# Fitting a helical minibinder to a ComF family protein

Exposed hydrophobic side chains pose a chemical problem: a binder has to shield them from water while accommodating the polar backbone and charges around them. This site, on a bacterial ComF family protein, combined a phenylalanine-rich stretch with proline-containing loops and several arginines.

Target sequence: MGFSFSRPFRWFLNLIFPPVCPICQAPFGGQGEDLIICPDCQKAIRPVRPPYCPCCGLPYPTGDGEGHLCGPCLKEKWYFEVHRTCALYEGALKEAIHRFKYGGVFPLVRVFGDLLQPPLQTLIEDYPVDVMVPVPLHIRRLRERGFNQALLLVRELSKRTGIPYEERALAKIKDTPVQIALKKRERRKNLKGAFQVKDQEAIKGKAVVLVDDVYTTGATVNECSRTLLEGGAGKVAILTVARAI

Starting minibinder, 94 residues: NDDDDDLSPEDKEKKEKIFIAKAKLMIAILEDLLKSMKEKGIAEDSKDLIIDAMEDQQHNASVEKSKLSGEESSKVYKKLDKLLKEIISFAENN

Backbone model:
Amino acid sequence: MGFSFSRPFRWFLNLIFPPVCPICQAPFGGQGEDLIICPDCQKAIRPVRPPYCPCCGLPYPTGDGEGHLCGPCLKEKWYFEVHRTCALYEGALKEAIHRFKYGGVFPLVRVFGDLLQPPLQTLIEDYPVDVMVPVPLHIRRLRERGFNQALLLVRELSKRTGIPYEERALAKIKDTPVQIALKKRERRKNLKGAFQVKDQEAIKGKAVVLVDDVYTTGATVNECSRTLLEGGAGKVAILTVARAI
Amino acid sequence: NDDDDDLSPEDKEKKEKIFIAKAKLMIAILEDLLKSMKEKGIAEDSKDLIIDAMEDQQHNASVEKSKLSGEESSKVYKKLDKLLKEIISFAENN
């Protein structure tokens, strides 16, 4: 007794809005409970593998075993202990991040969670994590975009792992648009003083993992790390979905 | 490979019009669906099927909308999304 919903009716709805991959737009039968992107796009996202830089995670194209420090990490003294990333910022992963960040395709957070969980688990083995912190957006950018993509990633990881997160412990207090033509040193100058710890008790003495979507030069996460350490954090590691190079 | 940024103005407008037409059709169908659910109640074996189908359509529509930036397509999409959420909530609670 009552309204009965039929399989033919469901199939009819799929004629209007058929299942398509958000990355390549190809139709696929991926309306199962865990398929968000088509198998071809899933295969096209290739996780970074050793060897890579033990500091910043820059993958090396050849070799086996342990990686060596890259040139920048030999010269630079980072405020963070280590950076790990899931894959290079290219191809299908770059498009997925674009759809997530600008297209509002929020179910992609599950794809990113799947990518992030293995490197996070490996990090935990050598670096006990007390709390996760998202790289903040300036309040003006947050109002324009409507969400912080790093916060969505942190929430997903917290749900999967039980590791707590602190949404508001770190804030961006300067609206610093990064110009694409700026050199690394100039970007570092623009970001100096851009962040502030708003809740020292949330991070005091703790091992913090700072989470963001894309790592490029490291300037943003390095300034965040400096700010967290000056605010009382015990140590900081960085976890990102993708690394640009 | 190809993205919508390389489309001619005519092709972009065509994609917008097609989306709007599809969304208006889906809204009409779903309004009738919701009315029937409220009048008759929901058969027990239909609750999960309804929720799954609405979540599928919510996802599929969001993917197509993500390529679009028009004001009318955004307005009709918000109406469609609200209706899909209402049906899901009703099925979950009844």

All structures and outcomes here came from computation, and none was measured. Each design was made from, and compared with, the best one so far, called the reference. Residues belong to the binder unless identified as the target's.

## Design 1: lysine 22 to arginine, serine 36 to glutamine

This pair came out behind in the prediction. In the first helix, Lys22 had rested against target Ile16 and Phe17 and hydrogen-bonded to the backbone of the former, while Ser36 had touched target Phe3. The larger replacements may have fitted poorly, but the variant could not be placed reliably, so its contacts were unknown.

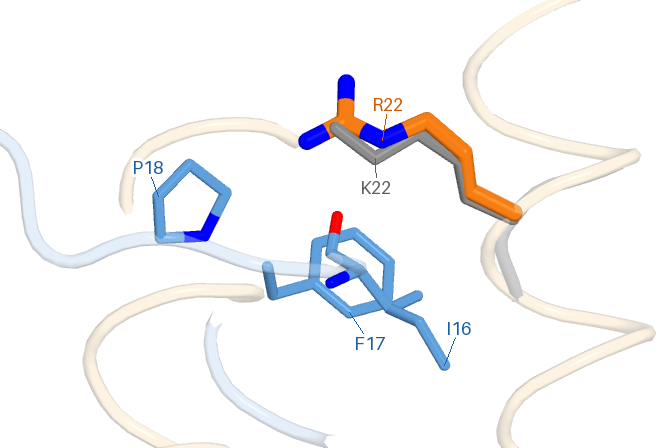
Lysine 22 to arginine is overlaid on the earlier pose, with the old side chain gray, the new one orange, and target Ile16, Phe17 and Pro18 blue. Here and below, any dashes link polar atoms that lie close in one sampled model; the text counts only contacts that most of the models share.

## Design 2: methionine 37 to alanine

The mutation was predicted to be neutral and was not kept. Met37 had packed against target Phe3, which alanine only grazed. The long side chain apparently added little, perhaps because other binder residues also covered that ring.

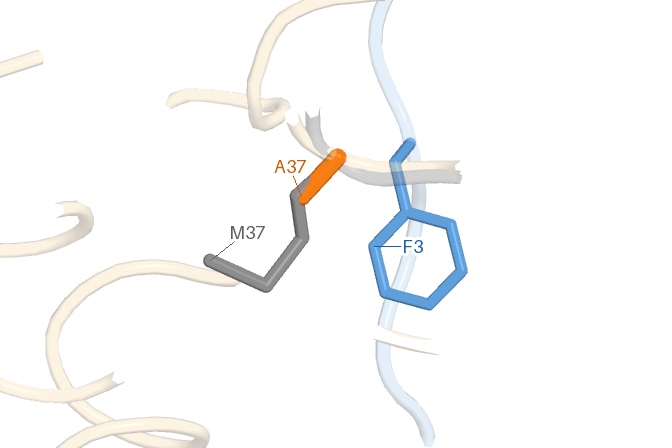
Methionine 37 to alanine is shown beside target Phe3, with the old binder overlaid on the new pose.

## Design 3: glutamate 55 to histidine, histidine 59 to tryptophan

Together these mutations came out ahead in the prediction, and both entered the reference. In the second helix, His59 had contacted target Pro107. Trp59 spread across target Val20, Pro22, Val105 and Pro107 and hydrogen-bonded to the backbone of target Val20. His55 brushed target Pro107, whereas Glu55 had lacked a steady partner.

An indole offers a broad face for prolines and an NH for a backbone carbonyl, which plausibly explained the gain, although the mutations were not separated. Elsewhere, Lys67 no longer sat near the like charge of target Arg99, Leu33 lost target Phe9, and Gln57 lost its hydrogen bond to the target Phe17 backbone.

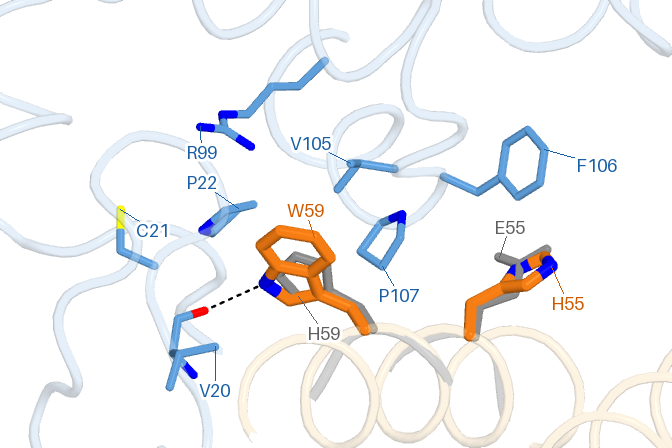
Histidine 59 to tryptophan and glutamate 55 to histidine appear in the new pose near target Val20, Pro22, Val105 and Pro107.

## Design 4: methionine 26 to arginine

This substitution was predicted to be strongly deleterious. Met26 had lain against target Leu13, Ile16 and Phe17, a nonpolar cluster. No dependable pose emerged with arginine, but the likely problem was the exchange of a well-fitting hydrophobic side chain for a charge that is costly to bury.

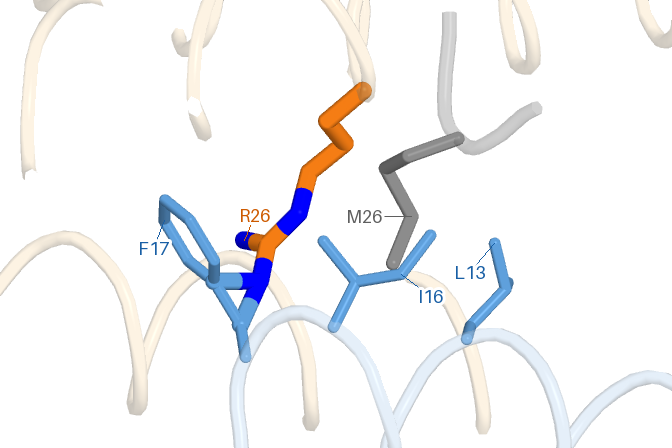
Methionine 26 to arginine is shown with target Leu13, Ile16 and Phe17.

## Design 5: methionine 26 to valine, isoleucine 42 to leucine

The prediction put this design behind the reference and left its placement uncertain. Valine is hydrophobic but short and branched, so it may have failed to span target Leu13, Ile16 and Phe17 as methionine had. Ile42 had only skimmed target Gly2 and Phe3, though its mutation could also have contributed.

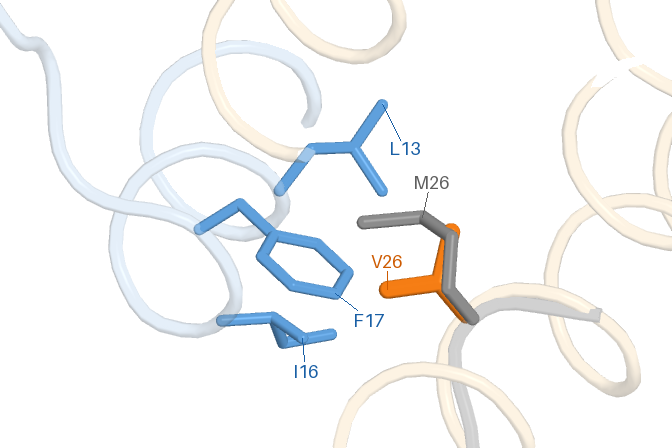
Methionine 26 to valine is overlaid on the earlier pose beside target Leu13, Ile16 and Phe17.

## Design 6: alanine 43 to lysine

Lysine came out far ahead in the prediction and was carried forward. Ala43, in the loop after the first helix, had formed a backbone-to-backbone hydrogen bond with target Phe3. Lys43 kept that bond and also lay along target Met1, Gly2, Phe3 and Ser4.

No salt bridge appeared, so the benefit may have come from lysine's long chain packing against this extended segment. Farther away, Leu33 regained target Phe9, Gln57 recovered its bond to the target Phe17 backbone, and Trp59 reached target Gln25.

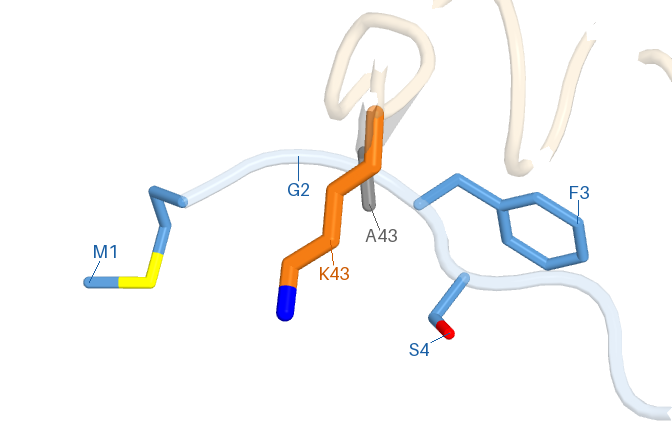
Alanine 43 to lysine is shown with target Met1, Gly2, Phe3 and Ser4.

## Design 7: isoleucine 42 to glutamine, glutamine 58 to methionine

A large deleterious effect was predicted for this pair. Ile42 and Gln58 had made only glancing contact with target Phe3 and Phe106, respectively, and neither replacement found a steady partner. Those small differences hardly explained the result. Despite some gains elsewhere, however, Met37, Lys40 and Lys43 all stopped packing against target Phe3, suggesting an indirect disturbance around the loop.

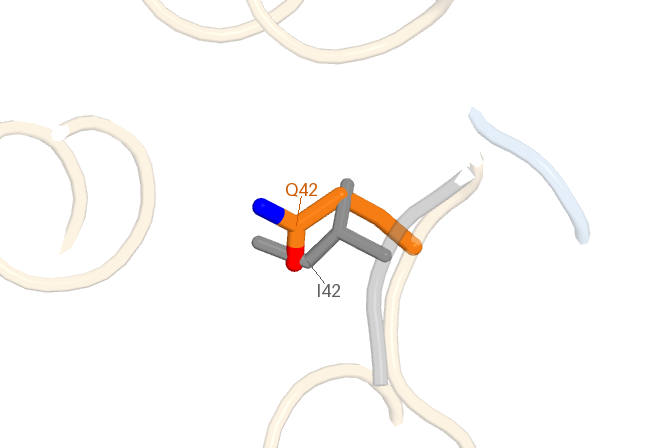
Isoleucine 42 to glutamine appears in the new pose, with no target residue near enough to draw.

## Design 8: leucine 33 to alanine, tryptophan 59 to histidine

This design fell far behind in the prediction. Leu33 had touched target Phe3, Phe5 and Phe9, while Trp59 had bridged the regions around target Pro22 and Pro107. Shrinking both probably removed packing from separate patches, but the modelled complex was too uncertain to show it.

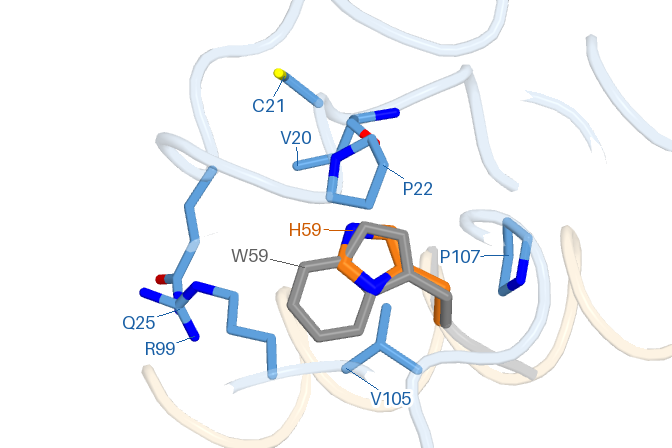
Tryptophan 59 to histidine is overlaid on the earlier pose near target Val20, Pro22, Gln25 and Pro107.

## Design 9: isoleucine 29 to valine, leucine 33 to methionine

The combination was predicted to be beneficial and became the reference. Both positions kept their partners: target Phe9 and Phe12 for Val29, and target Phe3, Phe5 and Phe9 for Met33. Leu30 gained contact with target Leu13, while Lys40 lost target Phe3. A smaller branched residue beside a flexible methionine may have settled better among the rings, though neither mutation was tested alone.

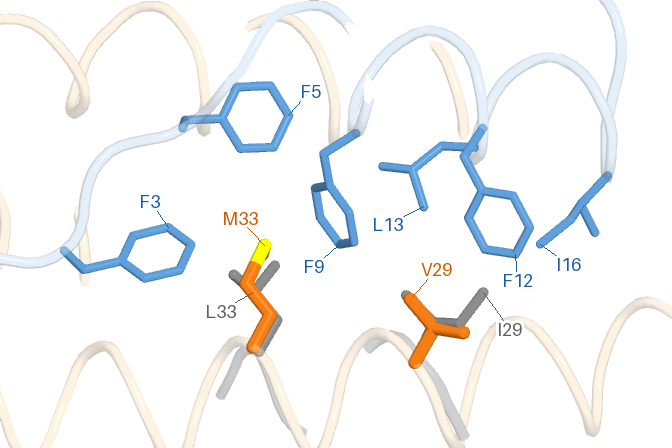
Leucine 33 to methionine and isoleucine 29 to valine are shown with target Phe3, Phe5, Phe9 and Phe12.

## Design 10: lysine 40 to aspartate, tryptophan 59 to histidine

These mutations came out far behind in the prediction. Asp40 touched target Gly2 just as lysine had. His59 contacted target Val20 and Pro22 but lacked tryptophan's backbone hydrogen bond and its reach to target Val105 and Pro107. The salt bridge from Asp52 to target Arg110 also disappeared, as did the contact of Asp48 with target Lys159. Position 59 seemed the likelier cause, although the charge reversal could not be excluded.

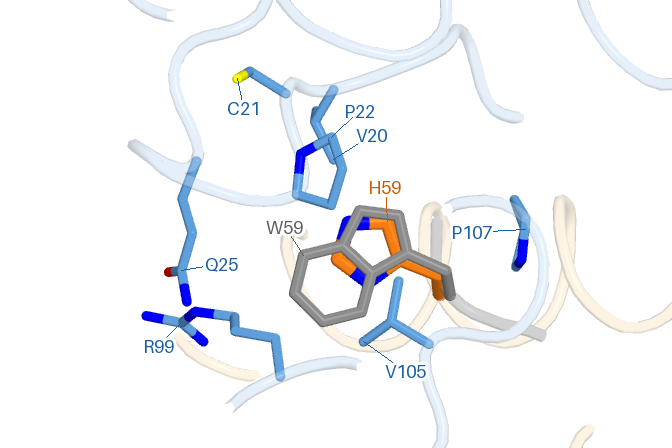
Tryptophan 59 to histidine is shown among target Val20, Pro22, Val105 and Pro107.

## Design 11: tryptophan 59 to tyrosine

On its own, this mutation was predicted to be strongly deleterious. Tyrosine retained target Pro22 and Pro107 but lost target Cys21, Gln25 and Val105, along with the hydrogen bond to target Val20. Asp48 and Asp52 again lost their partners. An aromatic ring was thus not enough, and the indole's size and donor geometry probably mattered.

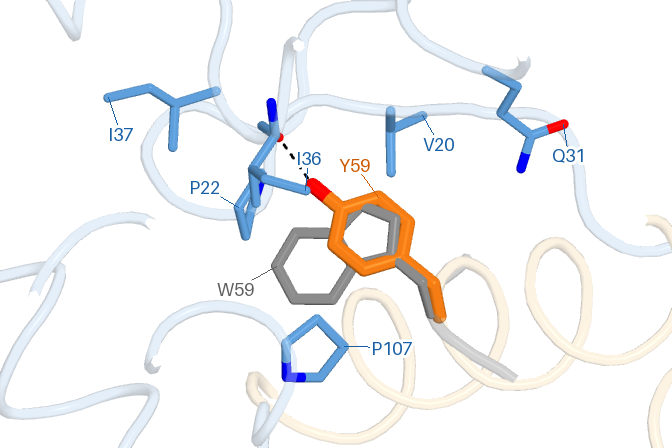
Tryptophan 59 to tyrosine appears in the new pose near target Val20, Pro22, Ile36 and Pro107.

## Design 12: tryptophan 59 to phenylalanine, valine 63 to isoleucine

The prediction placed this pair far behind the reference. Phe59, whose ring has no hydrogen-bond donor, kept only target Pro107. Ile63 added target Pro22 to valine's contact with target Val20, apparently without making up for the missing indole. Asp52 lost its salt bridge, and Lys67 approached the like-charged target Arg99.

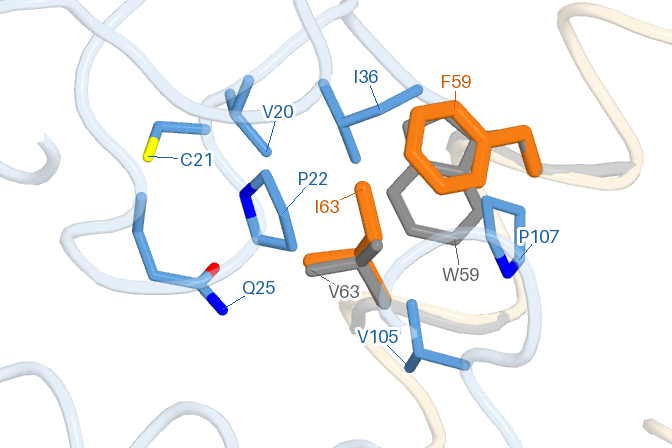
Tryptophan 59 to phenylalanine and valine 63 to isoleucine appear in the new pose with target Val20, Pro22 and Pro107.

## Design 13: isoleucine 42 to leucine, histidine 55 to leucine

The two leucines were predicted to be deleterious. Leu42 made fuller contact with target Phe3 than isoleucine had, but Lys43 stopped packing there. His55 had rested against target Phe106 and Pro107 in the reference, whereas Leu55 merely grazed the proline. Either the altered loop packing or the loss of histidine's flat ring could have been responsible.

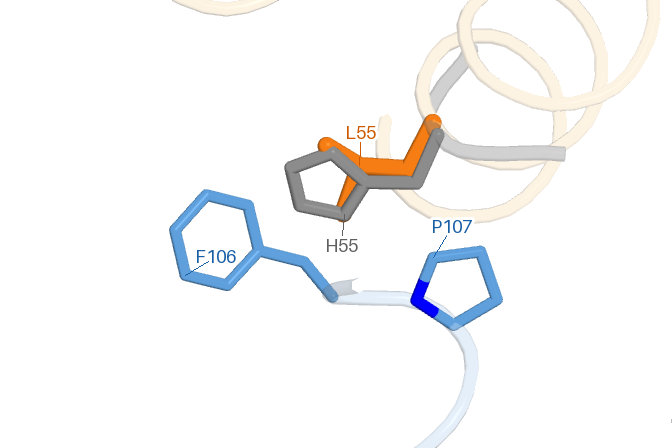
Histidine 55 to leucine is shown beside target Phe106 and Pro107.

## Design 14: serine 36 to lysine, tryptophan 59 to histidine

This variant came out behind by a wide margin in the prediction. Lys36 preserved serine's contact with target Phe3, but His59 held only target Pro107. Lys43 lost packing against target Gly2 and Phe3, and Asp52 lost its salt bridge. The result fitted the other tryptophan replacements, although Lys36 may also have unsettled the nearby loop.

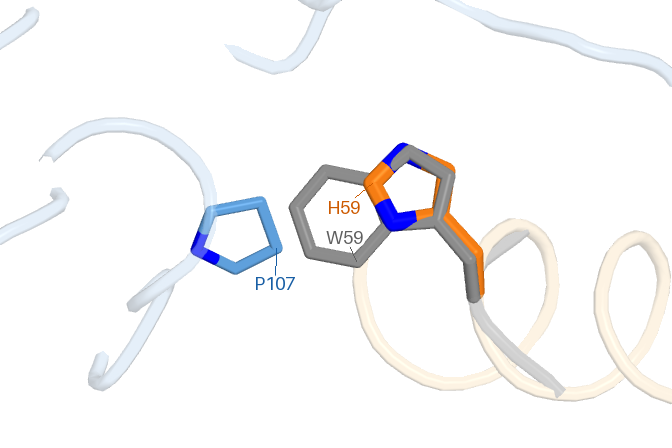
Tryptophan 59 to histidine appears in the new pose beside target Pro107.

## Design 15: leucine 25 to phenylalanine, lysine 40 to valine

The design came out about level in the prediction, so the reference stayed. Phe25 kept target Ile16 and added target Phe12, while Val40 kept target Gly2 and added target Phe3. The contacts did not explain why this extra hydrophobic coverage brought no net gain.

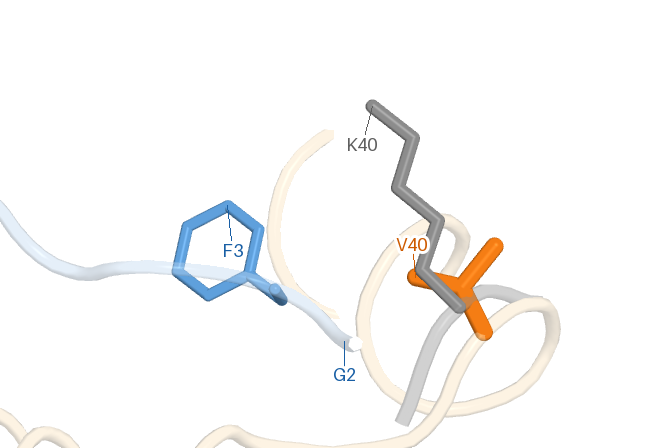
Lysine 40 to valine is shown with target Gly2 and Phe3.

## Design 16: methionine 26 to glycine, isoleucine 50 to arginine

These changes were predicted to be highly deleterious, and no trustworthy pose resulted. Glycine removed the side chain that had covered target Leu13, Ile16 and Phe17, and it also tends to destabilize helices. Arginine introduced charge where Ile50 had met target Phe3 and Phe5. Either could have disrupted the hydrophobic interface.

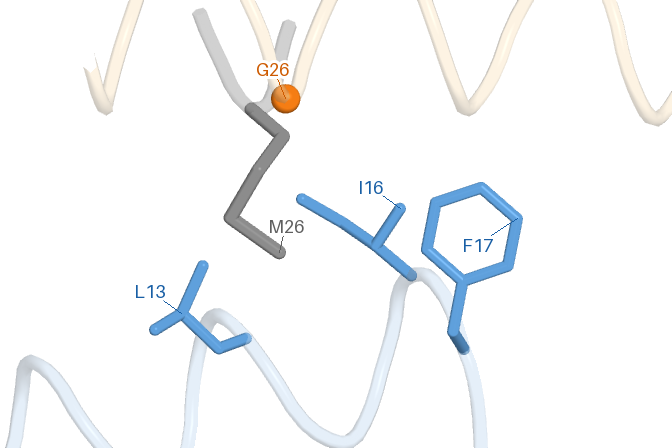
Methionine 26 to glycine is shown with target Leu13, Ile16 and Phe17.

## Design 17: aspartate 48 to asparagine, glutamine 57 to asparagine

In the prediction, the two asparagines came out far behind. Gln57 had hydrogen-bonded to target Asn14 and to the backbone of target Leu13 and Phe17. Asn57, with the same amide on a shorter chain, scarcely reached them. Neutral Asn48 lost aspartate's contact with target Lys159, while Asp52 parted from target Arg110 and His55 from target Phe106. Lost reach and lost charge were both plausible causes.

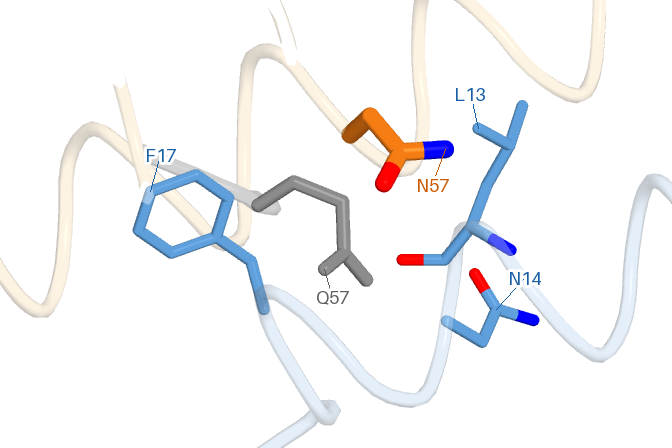
Glutamine 57 to asparagine is shown with target Leu13, Asn14 and Phe17.

## The final design

Design 9 was the best overall and came out far ahead of the start in the prediction, with a confidently modelled interface. It carried isoleucine 29 to valine, leucine 33 to methionine, alanine 43 to lysine, glutamate 55 to histidine and histidine 59 to tryptophan.

Final sequence: NDDDDDLSPEDKEKKEKIFIAKAKLMIAVLEDMLKSMKEKGIKEDSKDLIIDAMHDQQWNASVEKSKLSGEESSKVYKKLDKLLKEIISFAENN

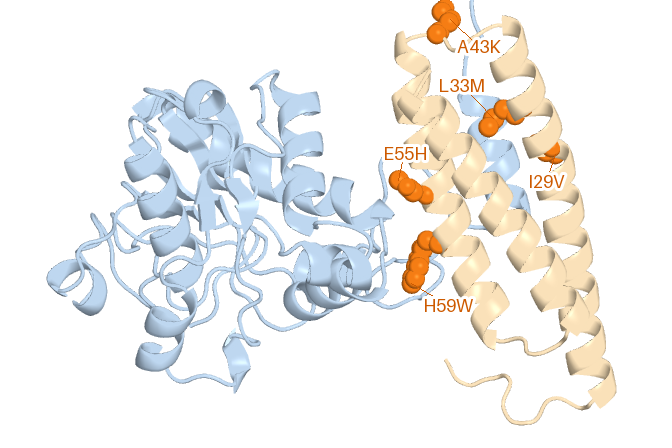
The final complex is shown with the target pale blue, the binder pale orange and the mutated side chains as orange spheres.

## What this target wanted from a binder

The predictions favored a fitted hydrophobic face on the first helix: Met26 against target Leu13, Ile16 and Phe17, with Val29 and Met33 among the target's other nearby phenylalanines. In the loop, they favored Lys43, which combined backbone pairing to target Phe3 with packing along its neighbors.

On the second helix, the clearest preference was for Trp59, spanning target Pro22 and Pro107 while bonding to the target Val20 backbone. Nonpolar Ile50, the ring of His55 and the long amide of Gln57 also looked worth keeping, although they were tested only in paired mutations. Acidic Asp48, Asp52 and Asp56 complemented target Lys159, Arg110 and Arg10 in the modelled complex.

The predictions disfavored arginine at position 26 and smaller aromatic rings at 59. Designs that shortened residue 26 or 57, or replaced Ile42, also fell behind, always alongside another mutation. Overall, they favored side chains with suitable reach, shape and hydrogen-bond geometry over simply adding hydrophobic contact.